# A minibinder against the Ltp-like domain of a Corynebacterium lipoprotein

The most distinctive residue of the site was a phenylalanine, set in a target loop beside a stretch of nonpolar helical surface. The target was a putative host cell surface-exposed lipoprotein from Corynebacterium containing an Ltp-like helix-turn-helix region, and the sequence used may represent only one domain. All structures and binding effects described here were computed, and none was measured.

Target sequence: MSQARLYRQLTSDVGEGFTEEAAQYAIENVNADWNANALVKARNYQERQAMSVDRIYRQLTSEHSEGFTPEQAQYAIDNL

Starting minibinder, 73 residues: SSLIRRLARNPRLRRLVRELARIRKSGESGASEGAEILQSAQELRERVRGDPEQTEMVTNFIMMVLAYLPEQQ

Computed backbone of the complex, before any changes:
């Protein structure tokens, strides 16, 4: 999962309902490997759905899907 | 919770999820218990190193514990 998706799930009224300050604290302290998370998703899209690299990049960076940063998505593509 | 989309398959993670839910539901001042859950979750993340899906699941849980801790001040 990307940082952006986790933030939304933490702060959503229908999700966990934490304050934005609490969610920001969590982001700053979790020590997640967002690049590794993007790579896992990229490999799953390629292996399980036979997506092209261009489609995978769009899926990773779409805020309506995975919500990774362009830099994180490019890391994933570069390491498939 | 929505952060964990389905029941955790790791028994240790499932126990920690239930413990956090218990202290959140009770409304008790859980700073000490929350810190212990965090330590256990971080140890679990080390144990599942090499399994990317379990690492992501445990990381998502750690995020939720970290968001809980400031609200116990």
């Amino acid at each position: 999962m990307s940082q952006a998706r986790l933030y939304r799930q933490l702060t959503s009224d229908v999700g966990e309902g934490f304050t934005e300050e609490a969610a920001q604290y969590a982001i700053e302290n979790v020590n997640a490997d967002w690049n590794a998370n993007a790579l896992v998703k990229a490999r799953n899209y390629q292996e399980r759905q036979a997506m092209s690299v261009d489609r995978i990049y769009r899926q990773l960076t779409s805020e309506h899907s995975e919500g990774f940063t362009p830099e994180q998505a490019q890391y994933a593509i570069d390491n498939l | 919770s929505s952060l964990i989309r389905r029941l955790a398959r790791n028994p240790r993670l499932r126990r920690l999820v239930r413990e956090l839910a218990r202290i959140r539901k009770s409304g008790e001042s859980g700073a000490s218990e929350g810190a212990e859950i965090l330590q256990s979750a971080q140890e679990l993340r080390e144990r599942v190193r090499g399994d990317p899906e379990q690492t992501e699941m445990v990381t998502n849980f750690i995020m939720m514990v970290l968001a809980y801790l400031p609200e116990q001040q």

The starting design lay against the target mainly through its third helix. Binder Ile62, Met63 and Leu66 gathered around target Val30, while binder Met64, Ala67, Tyr68 and Glu71 met the loop phenylalanine, Phe18. Salt bridges joined binder Arg24 to target Glu16 and binder Glu53 to target Arg48. Each variant was made from the best design so far, called the reference, and compared with it.

## The middle of helix 3

Met63 to Ala, applied to the starting binder, yielded a much tighter predicted binder. The methionine had reached target Leu6, Ala26, Ile27 and Val30, whereas alanine touched only Leu6 and Val30. Binder Asn60 and Ala67 lost some packing, but the amino terminus engaged, with Ser2 hydrogen bonding to target Gln9 and Leu3 meeting target Met1 and Glu16. The long side chain had probably crowded the interface, and a methyl group let the helix settle. This variant became the reference.

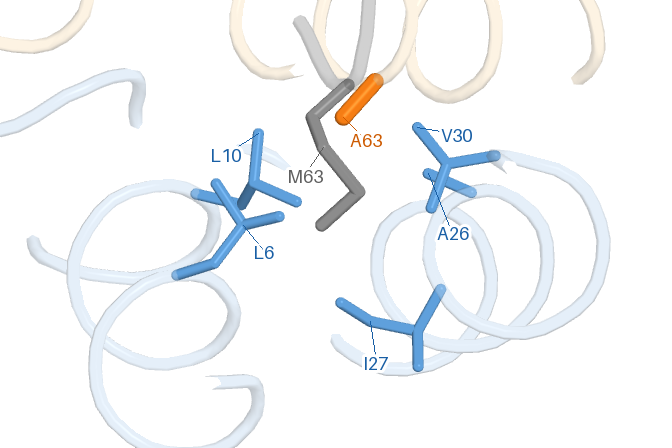
Met63 to Ala near target Leu6, Leu10, Ala26, Ile27 and Val30, with the old side chain gray, the new one orange and target residues blue. Here and below, any dashes link polar atoms that lie close in one sampled model; the text follows the consensus of the predictions, so the two can differ.

For the Leu66 to Ala variant, the interface was predicted to bind far worse. Leucine had spanned target Tyr25, Ala26, Asn29 and Val30, and alanine retained only Ala26. Binder Leu3 also came away from target Met1, Leu6 and Gln9. Position 66 apparently needed enough nonpolar bulk to cover this patch, and leucine was kept.

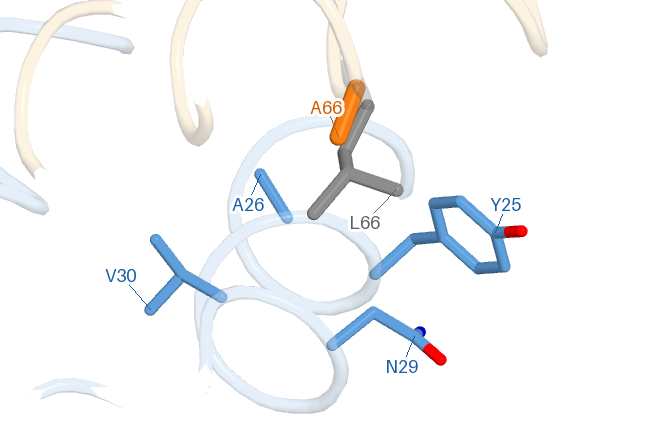
Leu66 to Ala beside target Tyr25, Ala26, Asn29 and Val30.

Ala63 to Tyr lowered the predicted affinity sharply. Where alanine had fitted against target Leu6 and Val30, tyrosine gave no reliable model of the complex, so its contacts could not be assigned. A rigid ring was plausibly too large for a place where even methionine had seemed crowded.

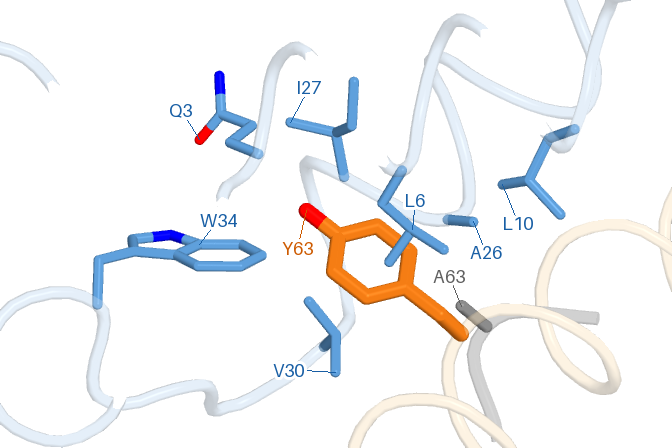
Ala63 to Tyr among target Gln3, Leu6, Leu10, Ala26, Ile27, Val30 and Trp34.

## The near end of helix 3 and the supporting scaffold

With Pro52 to Ile, the predicted affinity declined from that of the reference. Proline had only grazed target Val40, and isoleucine packed against it. However, the binder's amino terminus lost hydrogen bonds from Ser1 to target Glu16 and from Ser2 to target Gln9, along with the contact between Leu3 and target Met1. Proline often suits the first turn of a helix, and its structural role may have outweighed the added packing.

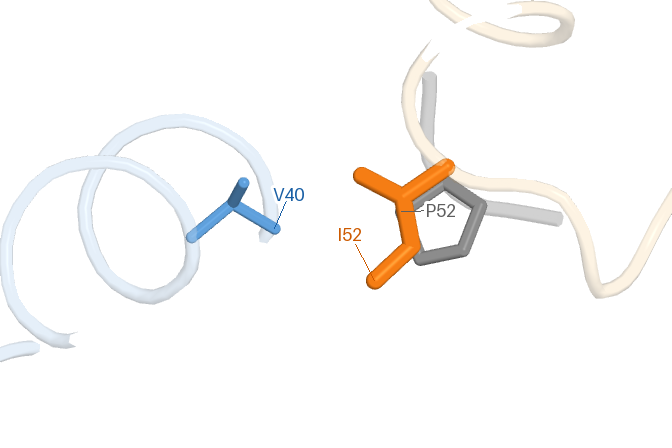
Pro52 to Ile next to target Val40.

Predicted binding by the variant combining Ile4 to Val and Gln42 to Leu surpassed that of the reference. Neither position, one in the amino-terminal loop and the other in helix 2, held a persistent contact with the target before or after. The contacts therefore did not explain the gain, and neither mutation could be credited alone. Both were carried forward in the new reference.

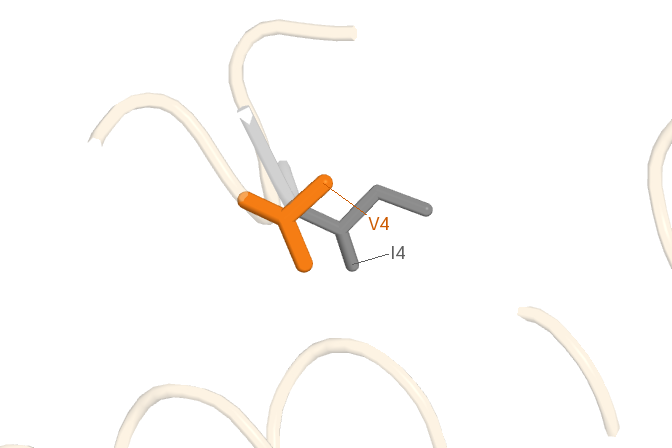
Ile4 to Val, with no target residue close enough to be drawn.

For Asn60 to Asp, predicted binding was down by a wide margin. The asparagine, in helix 3, had brushed target Met1 and Leu6, and aspartate brushed only Met1. Farther along, binder Pro70 lost target Tyr25, and binder Glu71 lost both target Ala22 and its hydrogen bond to the Thr19 backbone. Because the two side chains are similar in size, the likely cause was a negative charge placed beside nonpolar surface, which may have disturbed the seating of the helix.

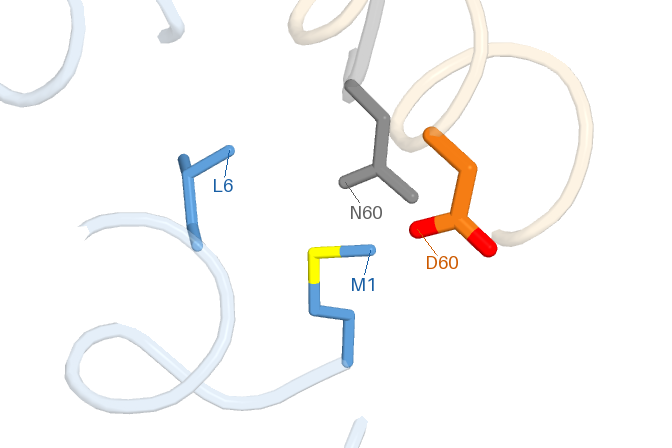
Asn60 to Asp near target Met1 and Leu6.

Lys25 to Arg, in helix 1, yielded a binder predicted to be equivalent to the reference. The exchange preserved the positive charge, and neither side chain made lasting contact with the target. Lysine was retained.

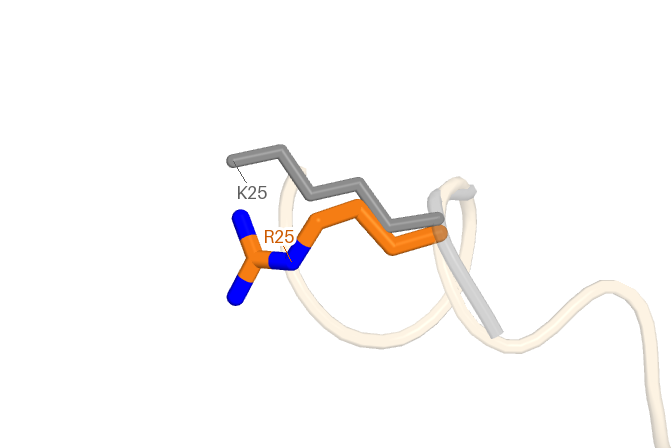
Lys25 to Arg, with no target residue near enough to be shown.

For the Thr59 to Tyr variant, the interface was expected to bind far worse. Threonine had rested on Ala32, in a target loop, and with tyrosine no dependable binding arrangement emerged. The helix probably passed too close to that loop to admit an aromatic ring.

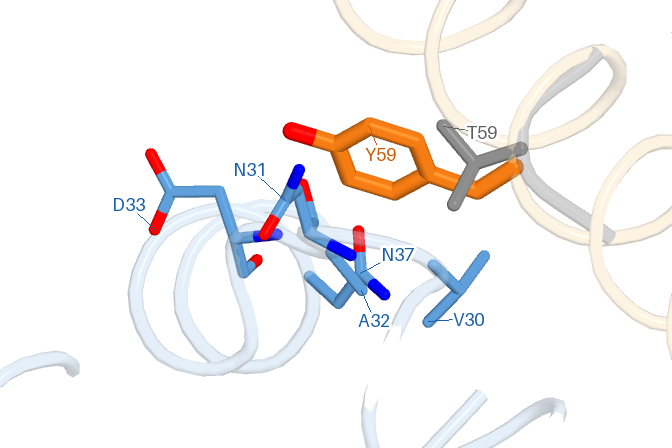
Thr59 to Tyr, laid onto the earlier design's pose, with target Val30, Asn31, Ala32, Asp33 and Asn37.

## The two ends of helix 3

Pro70 to Ala raised the predicted affinity. Both residues packed against target Ala22 and Tyr25, so a change of partners did not account for the improvement. Proline lacks the backbone amide hydrogen that a helix uses after its first turn, and alanine may have made this end more regular while offering a similarly small nonpolar surface. The variant became the reference.

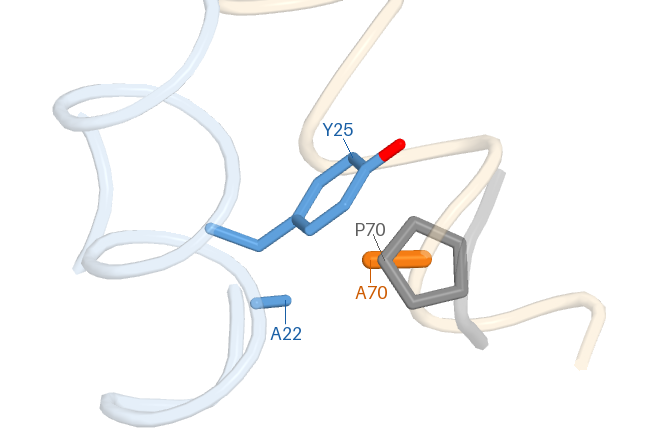
Pro70 to Ala against target Ala22 and Tyr25.

Glu53 to Val together with Glu71 to Met produced no clear departure from the reference in predicted affinity. Valine gave up the salt bridge to target Arg48 and the hydrogen bond to Asn44, and kept only a glancing contact with Val40, against which binder Pro52 now packed. Methionine lost the hydrogen bonds to target Thr19 but lay against Phe18, Thr19 and Ala22. These polar bonds may have been worth little at the solvent-exposed rim, although opposing effects of the two mutations could not be excluded. Neither was kept.

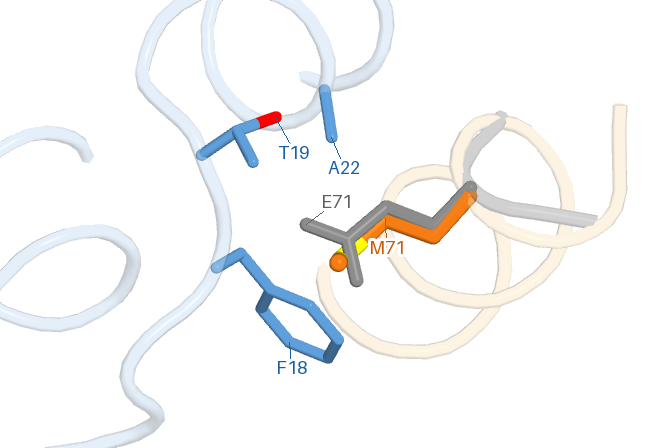
Glu71 to Met beside target Phe18, Thr19 and Ala22.

Predicted binding by the Glu71 to Thr variant resembled that of the reference. The shorter side chain kept its contact with target Phe18 but lost Ala22 and the hydrogen bonds to Thr19. This single mutation suggested more directly that those bonds contributed little, though glutamate stayed in the design.

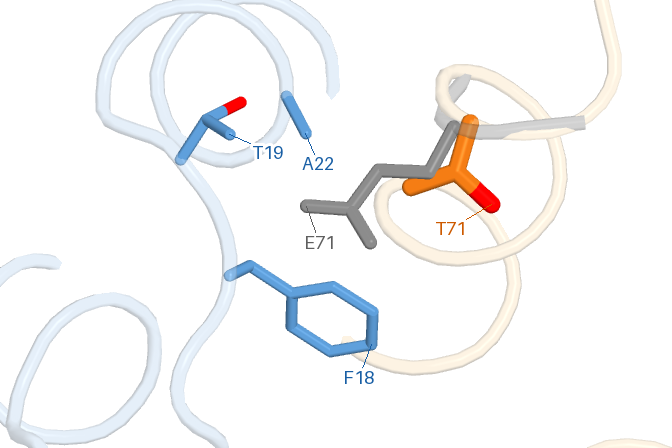
Glu71 to Thr beside target Phe18, Thr19 and Ala22.

For Gln54 to Asp, predicted binding was flat, and the mutation was set aside. Neither residue engaged the target consistently, although binder Leu3 gained a contact with target Glu16. In contrast to position 60, this position accepted a negative charge, presumably because it lay outside the interface.

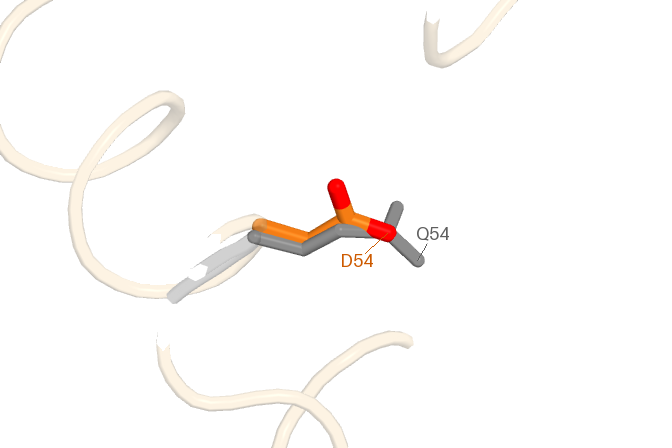
Gln54 to Asp, with no target residue within drawing range.

Leu3 to Phe and Glu56 to His, applied together, yielded a looser predicted binder. Leucine had packed on target Met1 and Gln9, whereas phenylalanine found no stable partner. Histidine lost the glutamate's hydrogen bond to the backbone of target Met1, kept the packing on Asn37, and added a hydrogen bond to Asn37 and a contact with Val40. Binder Glu53 meanwhile left Val40. Both mutations loosened the hold on the target's amino terminus, which may explain the decline, but their shares could not be separated.

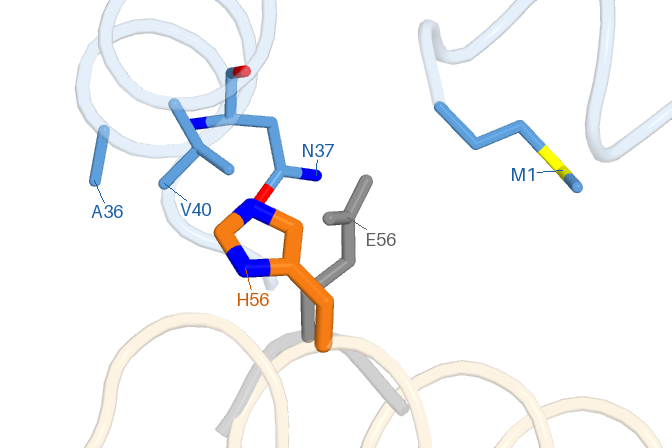
Glu56 to His near target Met1, Ala36, Asn37 and Val40.

## The nonpolar face and the amino-terminal loop

For the Ala63 to Trp variant, the modelled interface bound far worse. Tryptophan kept the alanine's partners, target Leu6 and Val30, and extended to Gln3, Tyr7, Leu10, Ala26, Ile27 and Trp34. Many of these are nonpolar residues that probably pack with one another, so the broader contact may have reflected intrusion into the target's core. Methionine, tyrosine and tryptophan had all fared far worse than alanine, consistent with a limit on size.

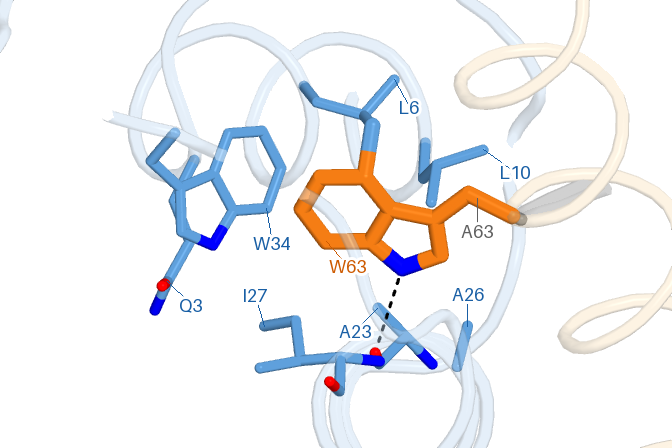
Ala63 to Trp among target Gln3, Leu6, Leu10, Ala23, Ala26, Ile27 and Trp34.

Ile62 to Met combined with Leu66 to Tyr left the predicted affinity essentially unchanged. Tyrosine covered the same target residues as leucine, namely Tyr25, Ala26, Asn29 and Val30. Methionine touched Val30 more lightly than isoleucine had, while binder Thr59 gained packing there. At least in this pairing, position 66 had room for a ring, supporting the inference that coverage of the patch was what mattered. The reference stood.

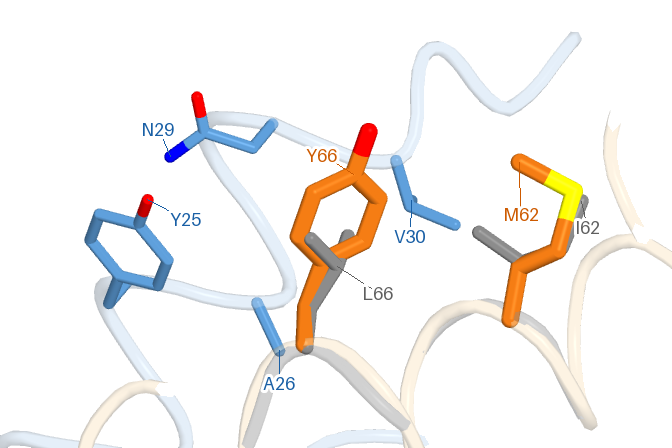
Leu66 to Tyr and Ile62 to Met beside target Tyr25, Ala26, Asn29 and Val30.

Ile62 to Leu likewise brought no appreciable change in predicted affinity. Packing on target Val30 faded to a light touch, and binder Leu3 picked up target Glu16. Position 62 seemed tolerant of similarly sized nonpolar residues, perhaps because its neighbors also covered Val30. Isoleucine remained.

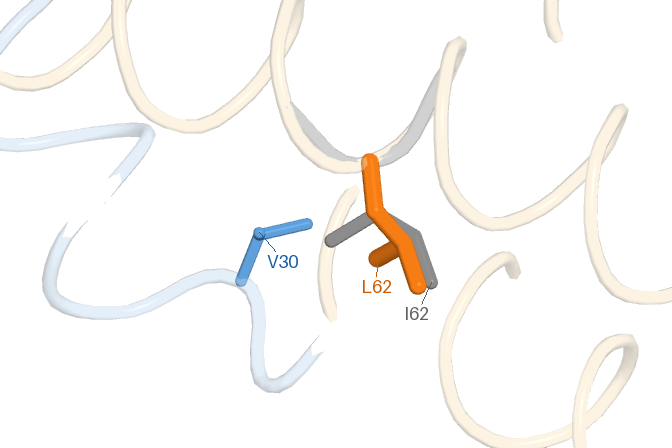
Ile62 to Leu next to target Val30.

Predicted binding by the Ser2 to Ala variant matched that of the reference. In this reference the serine no longer held a persistent contact, and alanine only skimmed target Gln9 and Glu16, while binder Leu3 again reached Glu16. The hydroxyl thus appeared dispensable, but its removal offered no advantage and was not adopted.

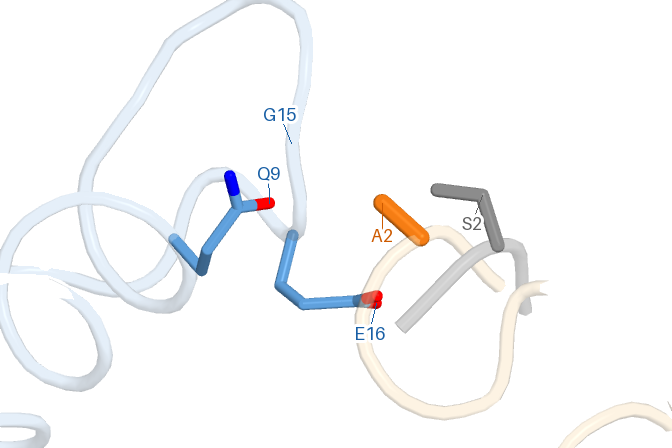
Ser2 to Ala near target Gln9, Gly15 and Glu16.

For Asn60 to Gln together with Ala67 to Leu, predicted binding was steeply down. Glutamine, replacing a residue that had only brushed target Met1 and Leu6, packed on Met1 and hydrogen bonded to Gln9. Leucine added target Leu10 and Ala23 to the alanine's partners, Phe18 and Ala22. The binder shifted, bringing its Pro52, Glu56 and Ala63 against target Val40, Met1 and Leu10, respectively. In the process, binder Arg24 lost its hydrogen bond to the backbone of target Glu16, and binder Glu53 lost target Val40 and the salt bridge to Arg48. Added bulk probably displaced the helix, although neither mutation could be blamed alone.

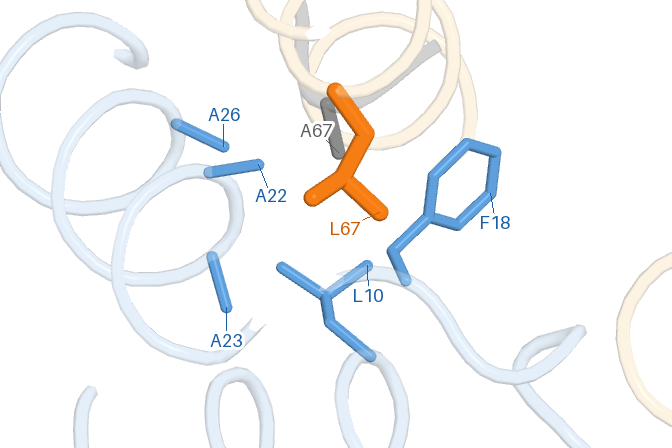
Ala67 to Leu among target Leu10, Phe18, Ala22, Ala23 and Ala26.

## The interface as a whole

The best design carried Ile4 to Val, Gln42 to Leu, Met63 to Ala and Pro70 to Ala. It was predicted to bind far better than the starting design, and its interface was modelled with confidence.

Final minibinder: SSLVRRLARNPRLRRLVRELARIRKSGESGASEGAEILQSALELRERVRGDPEQTEMVTNFIAMVLAYLAEQQ

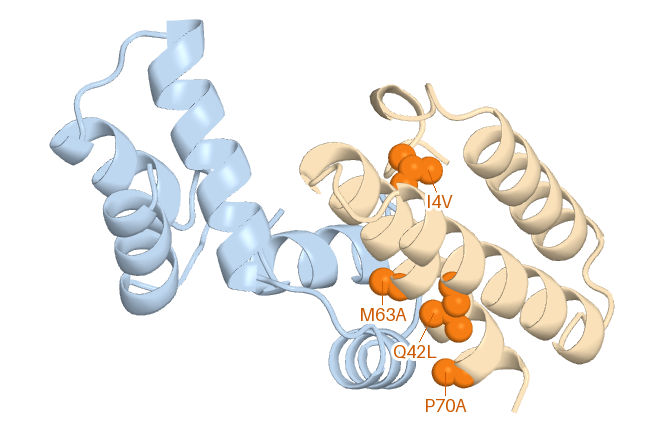
The whole final complex, with the target pale blue, the binder pale orange and the side chains that differ from the start shown as orange spheres.

The predictions favored a regular helix lying close against the target's nonpolar surface, from Val30 to Phe18. They called for a very small side chain at binder position 63, facing target Leu6 and Val30, and a substantial one at position 66, across target Tyr25, Ala26, Asn29 and Val30. Leucine served there, as did tyrosine alongside Met62. Compact Thr59 and neutral Asn60 were preferred to the replacements tried, and alanine was preferred to proline at position 70. The case for keeping Ala67, Leu3 and Glu56 rested only on paired mutations. Binder Arg24, Arg45, Met64 and Tyr68 also met the target but were never varied.

Positions 62 and 71 were more permissive, as were the conservative or outlying changes at 2, 25 and 54. The predictions argued against an aromatic ring at 59, bulk at 63, a negative charge at 60, truncation at 66 and isoleucine in place of Pro52. Across these variants, they favored side chains sized to the available space over side chains that simply reached more of the target.